# Mutating a minibinder against an Actinomycetes acyl dehydratase

The starting design was a 91-residue minibinder with four helices and one strand, modelled against an acyl dehydratase from Actinomycetes. All structures and outcomes here were computed, and none was tested experimentally.

Target sequence: MTAPAPGVGDPLPSFSVVADEVRLFCYSALTWNPHRIHYDAPYAVEREGYPGLVVHGPFMSGLLLRGAQQWVAGRGRITGARSRSSVPAFSGESLTFVGEVTGVDGDLAELSVRLLRSDGAAACEGTVHVRLTCPSSSTPGSTPCTPPSGR

Starting binder: DDDFLDFFFDLFFDPDEIEFNADSGTLYLLLYLDRVLEQGLSPSTIREFIKNLEKIYKKGKNFKDFSPDDRDKEYREIISNLQKILSRLER

This is the structural model for those sequences.
């Protein structure tokens, strides 16, 4: 079965993730982000007034890129993106990826992507730019680079 | 690797917006970190973070929200909390 050409309004596959305390701590460790709001619950609640640990903006941007990459697999590659963290998300919340194709012009596509909290608010949102390939003239699947190619 | 993590820390420490093209390496890094988190992390990653904090502390660099007058106290609190989490992961 060949993938149809993308069209404006096409939805991207959706998924959900729970950003638990261990993932947030590990993300802080991997990115050298020592800000205690991400891994120190008493600090986040008592000193900063949050209802719990705060999910990092770049963590959420990575989830947006996962969703875009899943759509792109076998049809092109991501060439750039922009994302914005507008309202906070907190540990233990279910975060849902949603997206759609918002532009197609020749071999270029544009995606609108969001990461939704359980109350429907977009904690992170962005635009992803894609260069499409022609599947009839090439091997299946252009991947961006070796790690994390194989997802 | 320490220089790369210092650059990432300065660039991605709690930003409101991220913008990049495929040439920047930021795309690769964000996708790689997401994949690693889905596969789980080892205690060795946490030990590496603790070592990197020590290097930054010895260089006299202040983190966001550190008071210069309380620098040693806040460093020790961060290390203590990370060691508690490391102990839970090793159980």
């Amino acid at each position: 079965m060949t993938a149809p050409a993308p069209g404006v309004g096409d939805p991207l596959p959706s998924f959900s993730v729970v950003a638990d305390e261990v993932r947030l701590f590990c993300y802080s460790a991997l990115t050298w982000n020592p800000h205690r709001i991400h891994y120190d619950a008493p600090y986040a609640v008592e000193r900063e007034g949050y209802p719990g640990l705060v999910v990092h903006g770049p963590f959420m941007s990575g989830l947006l890129l996962r969703g875009a990459q899943q759509w792109v697999a076998g049809r092109g590659r991501i060439t750039g993106a922009r994302s914005r963290s507008s309202v906070p998300a907190f540990s233990g919340e279910s975060l849902t990826f949603v997206g759609e194709v918002t532009g197609v012009d020749g071999d270029l596509a544009e995606l609108s992507v969001r990461l939704l909290r359980s109350d429907g608010a977009a904690a992170c949102e962005g635009t992803v730019h894609v260069r499409l390939t022609c599947p009839s003239s090439s091997t299946p699947g252009s991947t961006p680079c070796t790690p994390p190619s194989g997802r | 690797d320490d220089d790369f993590l210092d650059f990432f820390f300065d660039l991605f420490f709690d930003p409101d917006e991220i913008e990049f093209n495929a040439d920047s390496g930021t795309l690769y890094l964000l996708l790689y970190l997401d994949r690693v988190l889905e596969q789980g992390l080892s205690p060795s990653t946490i030990r590496e973070f603790i070592k990197n904090l020590e290097k930054i502390y010895k260089k006299g660099k202040n983190f966001k929200d550190f008071s210069p007058d309380d620098r040693d106290k806040e460093y020790r609190e961060i290390i203590s909390n990370l060691q508690k989490i490391l102990s839970r992961l090793e159980r």

Binder residues D16 to A22 paired through backbone hydrogen bonds with the target strand spanning T79 to S85. The binder's second helix laid leucines against target Y27, P58 and L65, while its D34 and E38 formed salt bridges with target R66. Its first and third helices flanked target W32.

## 1. F49Q

The F49Q mutant was predicted to bind far more tightly than the starting design. In the third helix, phenylalanine had rested against target S28 and A29. Glutamine instead hydrogen-bonded to the backbone of target L30 and met target W32 through both packing and a backbone hydrogen bond. An amide may have suited this site because it could satisfy a backbone polar group, which a phenyl ring could not. This mutant became the current lead.

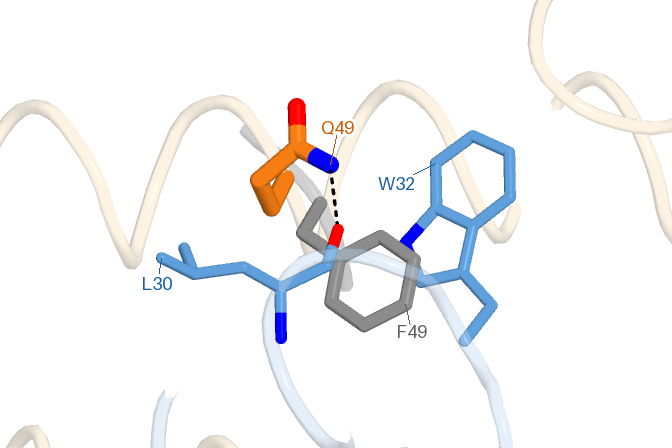
F49Q beside target L30 and W32, with the old binder laid onto the new pose (old side chain gray, new orange, target residues blue). Each close-up shows one of several predicted models, with close polar atoms joined by dashes; the text follows the consensus of the predictions, so the two can differ.

## 2. F20V and N81M

The short version for F20V with N81M: better predicted binding. On the strand, valine kept the backbone bond to target A81 but no longer reached target L65. In the fourth helix, asparagine had touched target F25 and hydrogen-bonded to Y39; methionine nestled among target F25, S28, A29 and Y39. Filling that largely nonpolar patch plausibly helped, though neither mutation was tested alone. Both were carried forward.

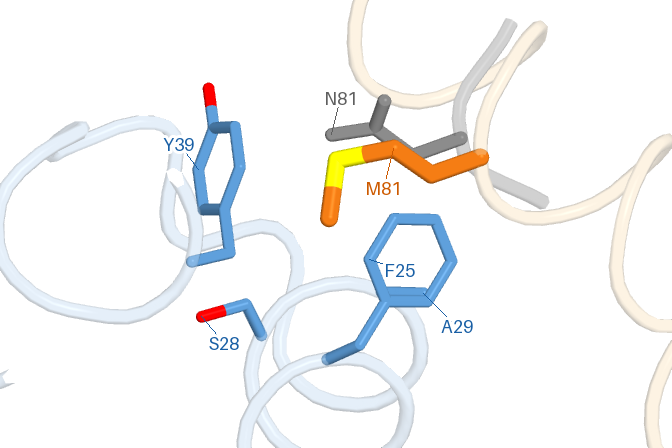
N81M with target F25, S28, A29 and Y39.

## 3. F63Y

F63Y on the binder left predicted binding flat against the current lead. Neither ring made a lasting target contact from this loop, so the added hydroxyl apparently contributed little. The mutation was not kept.

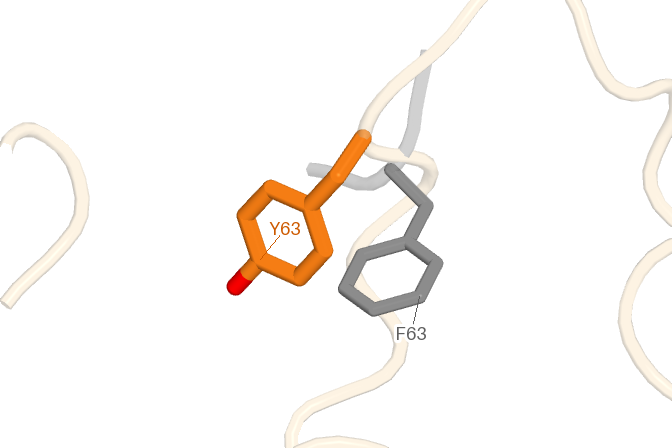
F63Y, with no target residue near enough to show.

## 4. L5I and E77I

The L5I and E77I mutant was predicted to be on par with the current lead. Position 5, in the first helix, lost its contact with target W32, and position 77, in the fourth, went from packing against target Y39 to grazing it. Neither contact seemed essential, and the lead stood.

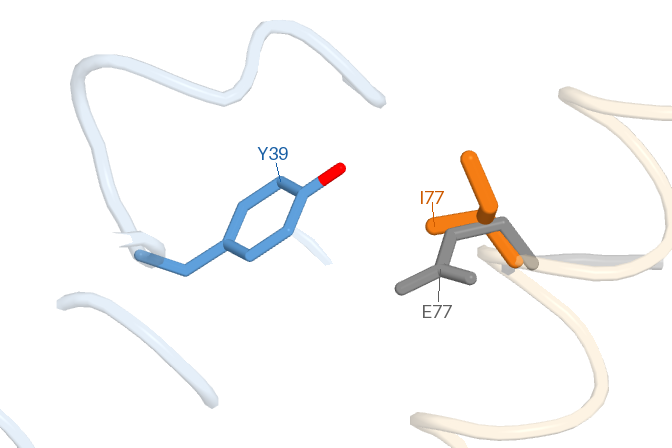
E77I beside target Y39.

## 5. E77I and I85L

For E77I with I85L, the prediction was worse binding. Position 77 shifted from target Y39 to P34, while leucine at 85 touched target F25 and C26 just as isoleucine had. Since E77I had been tolerated alongside L5I, leucine's different shape was the likelier cause, but the contacts did not settle it. Both were dropped.

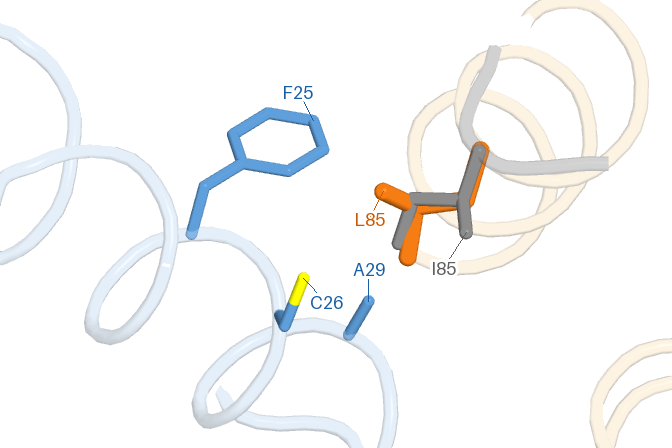
I85L with target F25, C26 and A29.

## 6. F8Y and M81F

F8Y and M81F sent predicted binding far below that of the current lead. In the first helix, tyrosine traded packing against target T31 and W32 for a hydrogen bond to the target L30 backbone. Phenylalanine at 81 lost target F25 and reached N33 and P34 instead. The lost packing at 8, or a rigid ring replacing flexible methionine, could have been responsible. Neither was kept.

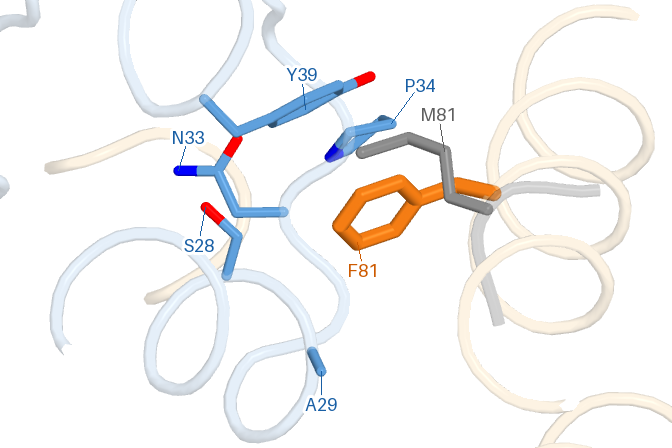
M81F with target S28, A29, N33, P34 and Y39, the old binder laid onto the new pose.

## 7. F8I

The F8I mutant was expected to bind more loosely than the current lead. Isoleucine still touched target T31 and W32, so the contacts alone did not explain the decline. A broad, flat ring may have covered them better than a branched chain. Binder F8 stayed.

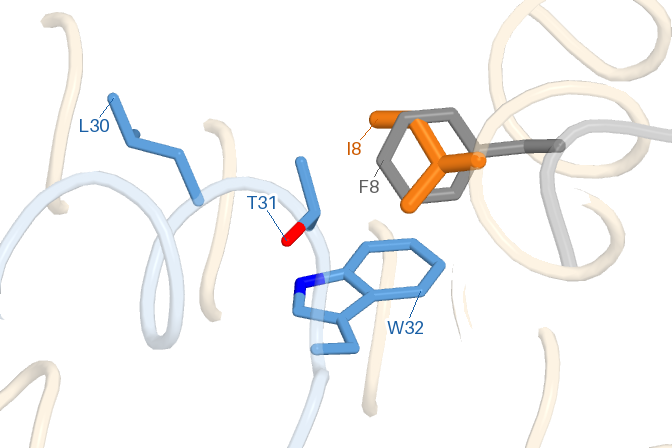
F8I beside target L30, T31 and W32.

## 8. F12W, E38R and Q49L

In short, F12W, E38R and Q49L gave far worse predicted binding. Tryptophan at 12 abandoned target Y27, T31 and P58 for W32. Arginine at 38 replaced a salt bridge to target R66 with two neighboring positive charges. Leucine at 49 touched target L30 but could not supply glutamine's hydrogen bond. Each was a plausible liability, none was isolated, and all were discarded.

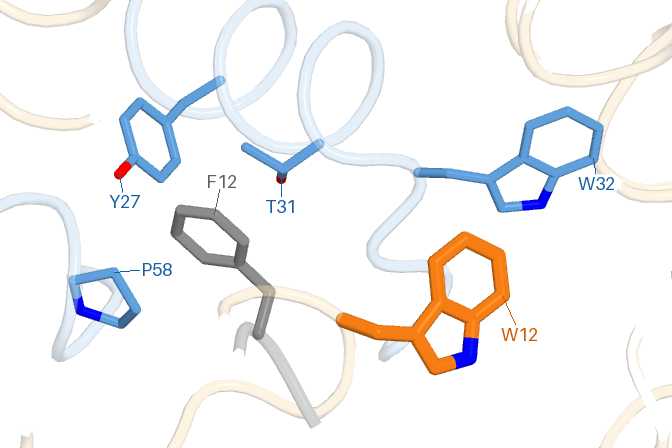
F12W with target Y27, T31, W32 and P58.

## 9. R35S

R35S on the binder kept predicted binding about level with the current lead. Neither arginine nor serine steadily engaged the target from this second-helix position, which probably explained the indifference. The lead was unchanged.

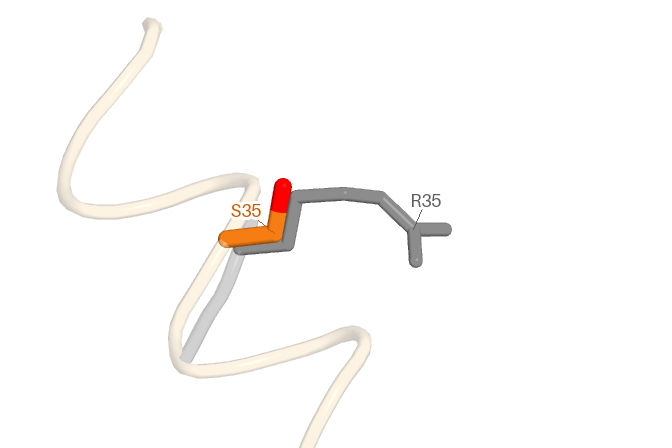
R35S, with no target residue close enough to draw.

## 10. L33A

The L33A mutant was predicted to bind far more loosely than the current lead. Alanine still touched target Y27 from the second helix, but offered much less nonpolar surface. Binder D34 also lost packing against target G62 and R66, as did binder F9 against target W32. Leucine's bulk seemed to help seat the wider interface, and it was retained.

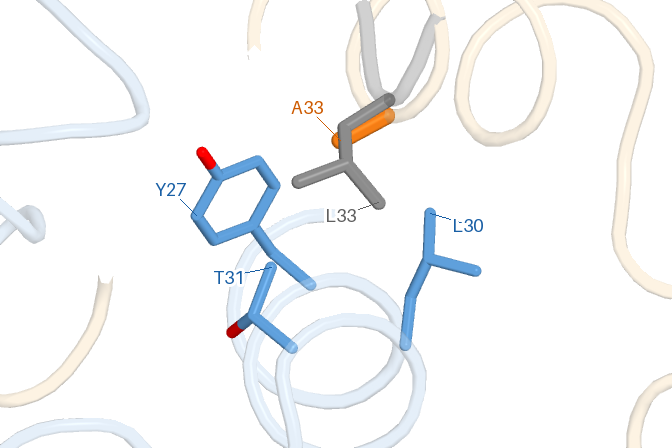
L33A with target Y27, L30 and T31.

## 11. F13Q, D16K and F63Y

The short version for F13Q, D16K and F63Y: better predicted binding. All three lay in loops. Glutamine at 13 brushed target W32, where phenylalanine had lacked a stable contact, and lysine at 16 preserved the backbone bond to target S85. Tyrosine at 63 now hydrogen-bonded to the target W32 backbone and leaned on P34, while binder E17 gained a salt bridge with target R84. Because F63Y alone had been neutral, the gain presumably required at least one of its companions. All three entered the current lead.

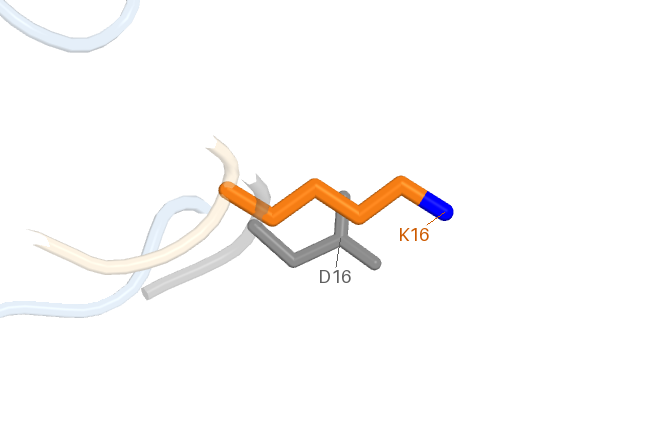
D16K, with no target residue within drawing range.

## 12. L5I and D34L

L5I and D34L left modelled binding flat against the current lead. Isoleucine at 5 turned a glancing contact with target W32 into packing. Leucine at 34 gave up the salt bridge to target R66 but lay against F59, G62, L63 and R66. Added nonpolar contact may have offset the lost charge pairing. Neither was adopted.

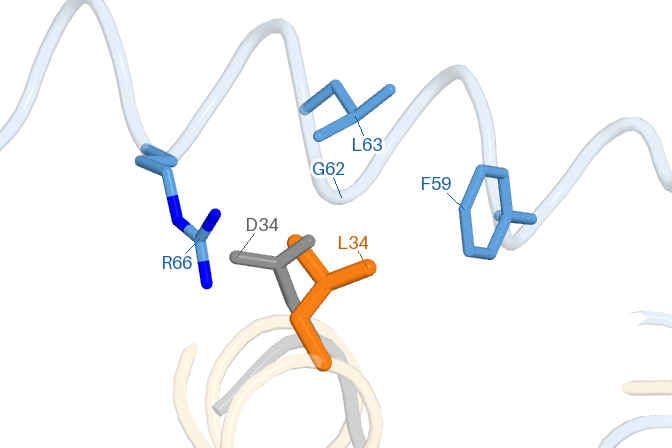
D34L with target F59, G62, L63 and R66.

## 13. R35S and I85V

The R35S and I85V mutant was predicted to bind about as tightly as the current lead. Position 35 remained unengaged, and valine at 85 preserved contact with target F25 and C26. Valine, unlike leucine, shares isoleucine's branching near the backbone, which may explain its tolerance. The lead stood.

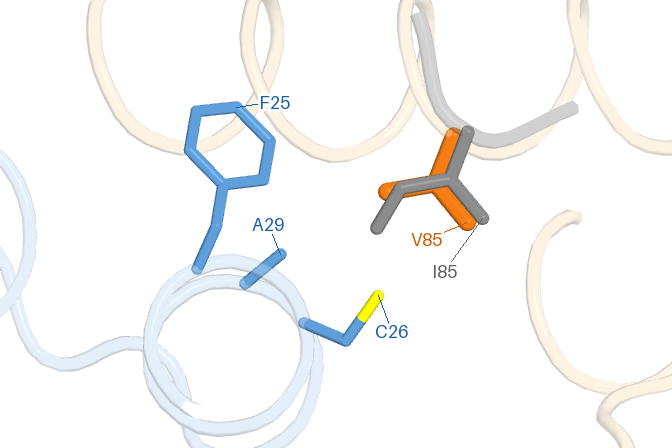
I85V beside target F25, C26 and A29.

## 14. D14G, E17D and E77K

For D14G, E17D and E77K, the computed outcome was worse binding. Glycine erased the hydrogen bonds from loop position 14 to target N33, H35 and H38. The shorter aspartate at 17 kept the salt bridge to target R84 but lost the one to R82. Lysine at 77 left target Y39 and sat near positively charged target R36. Any of these could have hurt, and none was kept.

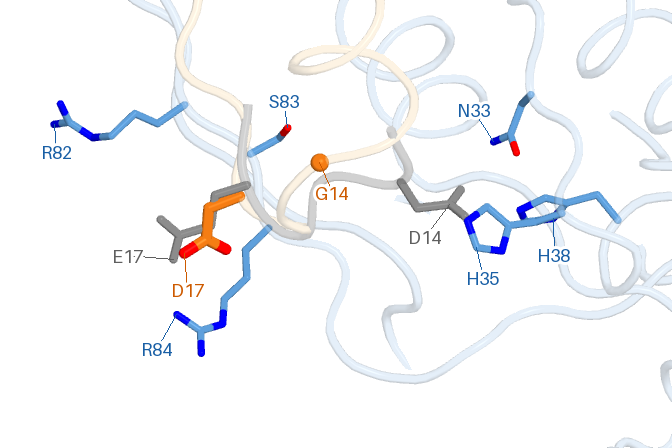
E17D and D14G with target N33, H35, H38, R82, S83 and R84.

## 15. E38D

E38D on the binder left predicted binding essentially unchanged from the current lead. Glutamate had paired with target R23 and R66, whereas aspartate reached only R66. One salt bridge apparently sufficed, but the lead kept E38.

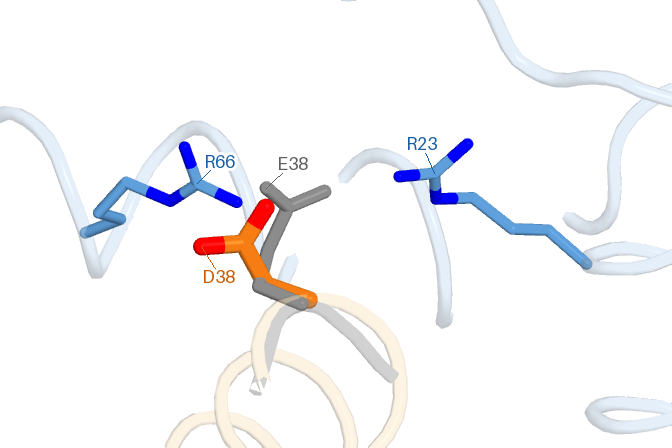
E38D with target R23 and R66.

## The final design

The best design was mutant 11, carrying F13Q, D16K, F20V, Q49 in place of F49, F63Y and N81M. It was predicted to bind far better than the start, with a confidently modelled interface.

Final binder: DDDFLDFFFDLFQDPKEIEVNADSGTLYLLLYLDRVLEQGLSPSTIREQIKNLEKIYKKGKNYKDFSPDDRDKEYREIISMLQKILSRLER

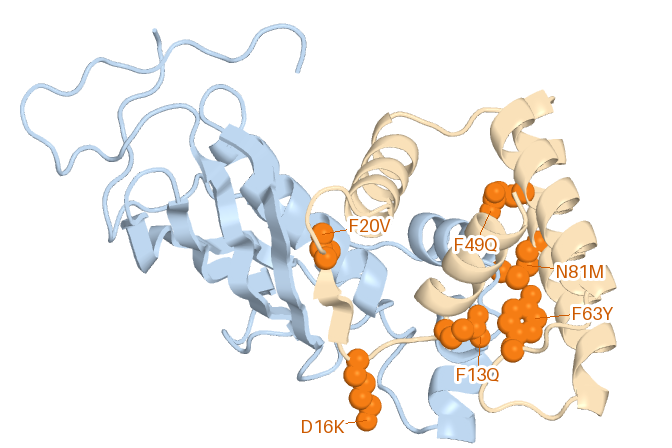
The final complex, with the target pale blue, the binder pale orange and side chains changed from the start as orange spheres.

## What this target wanted from a binder

The predictions favored backbone pairing along target T79 to S85, supported by well-fitted nonpolar side chains: leucine at binder 33 against target Y27, and phenylalanine at binder 8 against target T31 and W32. The clearest single gain came from glutamine at binder 49, a hydrogen-bonding partner for the target L30 backbone.

Less directly, combined mutations favored binder F12, flexible M81, Y63 together with Q13 and K16, and isoleucine or valine at 85. They also favored acidic side chains at binder 14, facing target H35 and H38, and at binder 17 and 38, facing target arginines.

The predictions argued against shrinking binder L33 or removing the ring from binder F8. More tentatively, they disfavored bulkier aromatics at binder 12 and 81, stripping hydrogen bonds from binder 14 and 49, and placing positive charges beside target R36 or R66.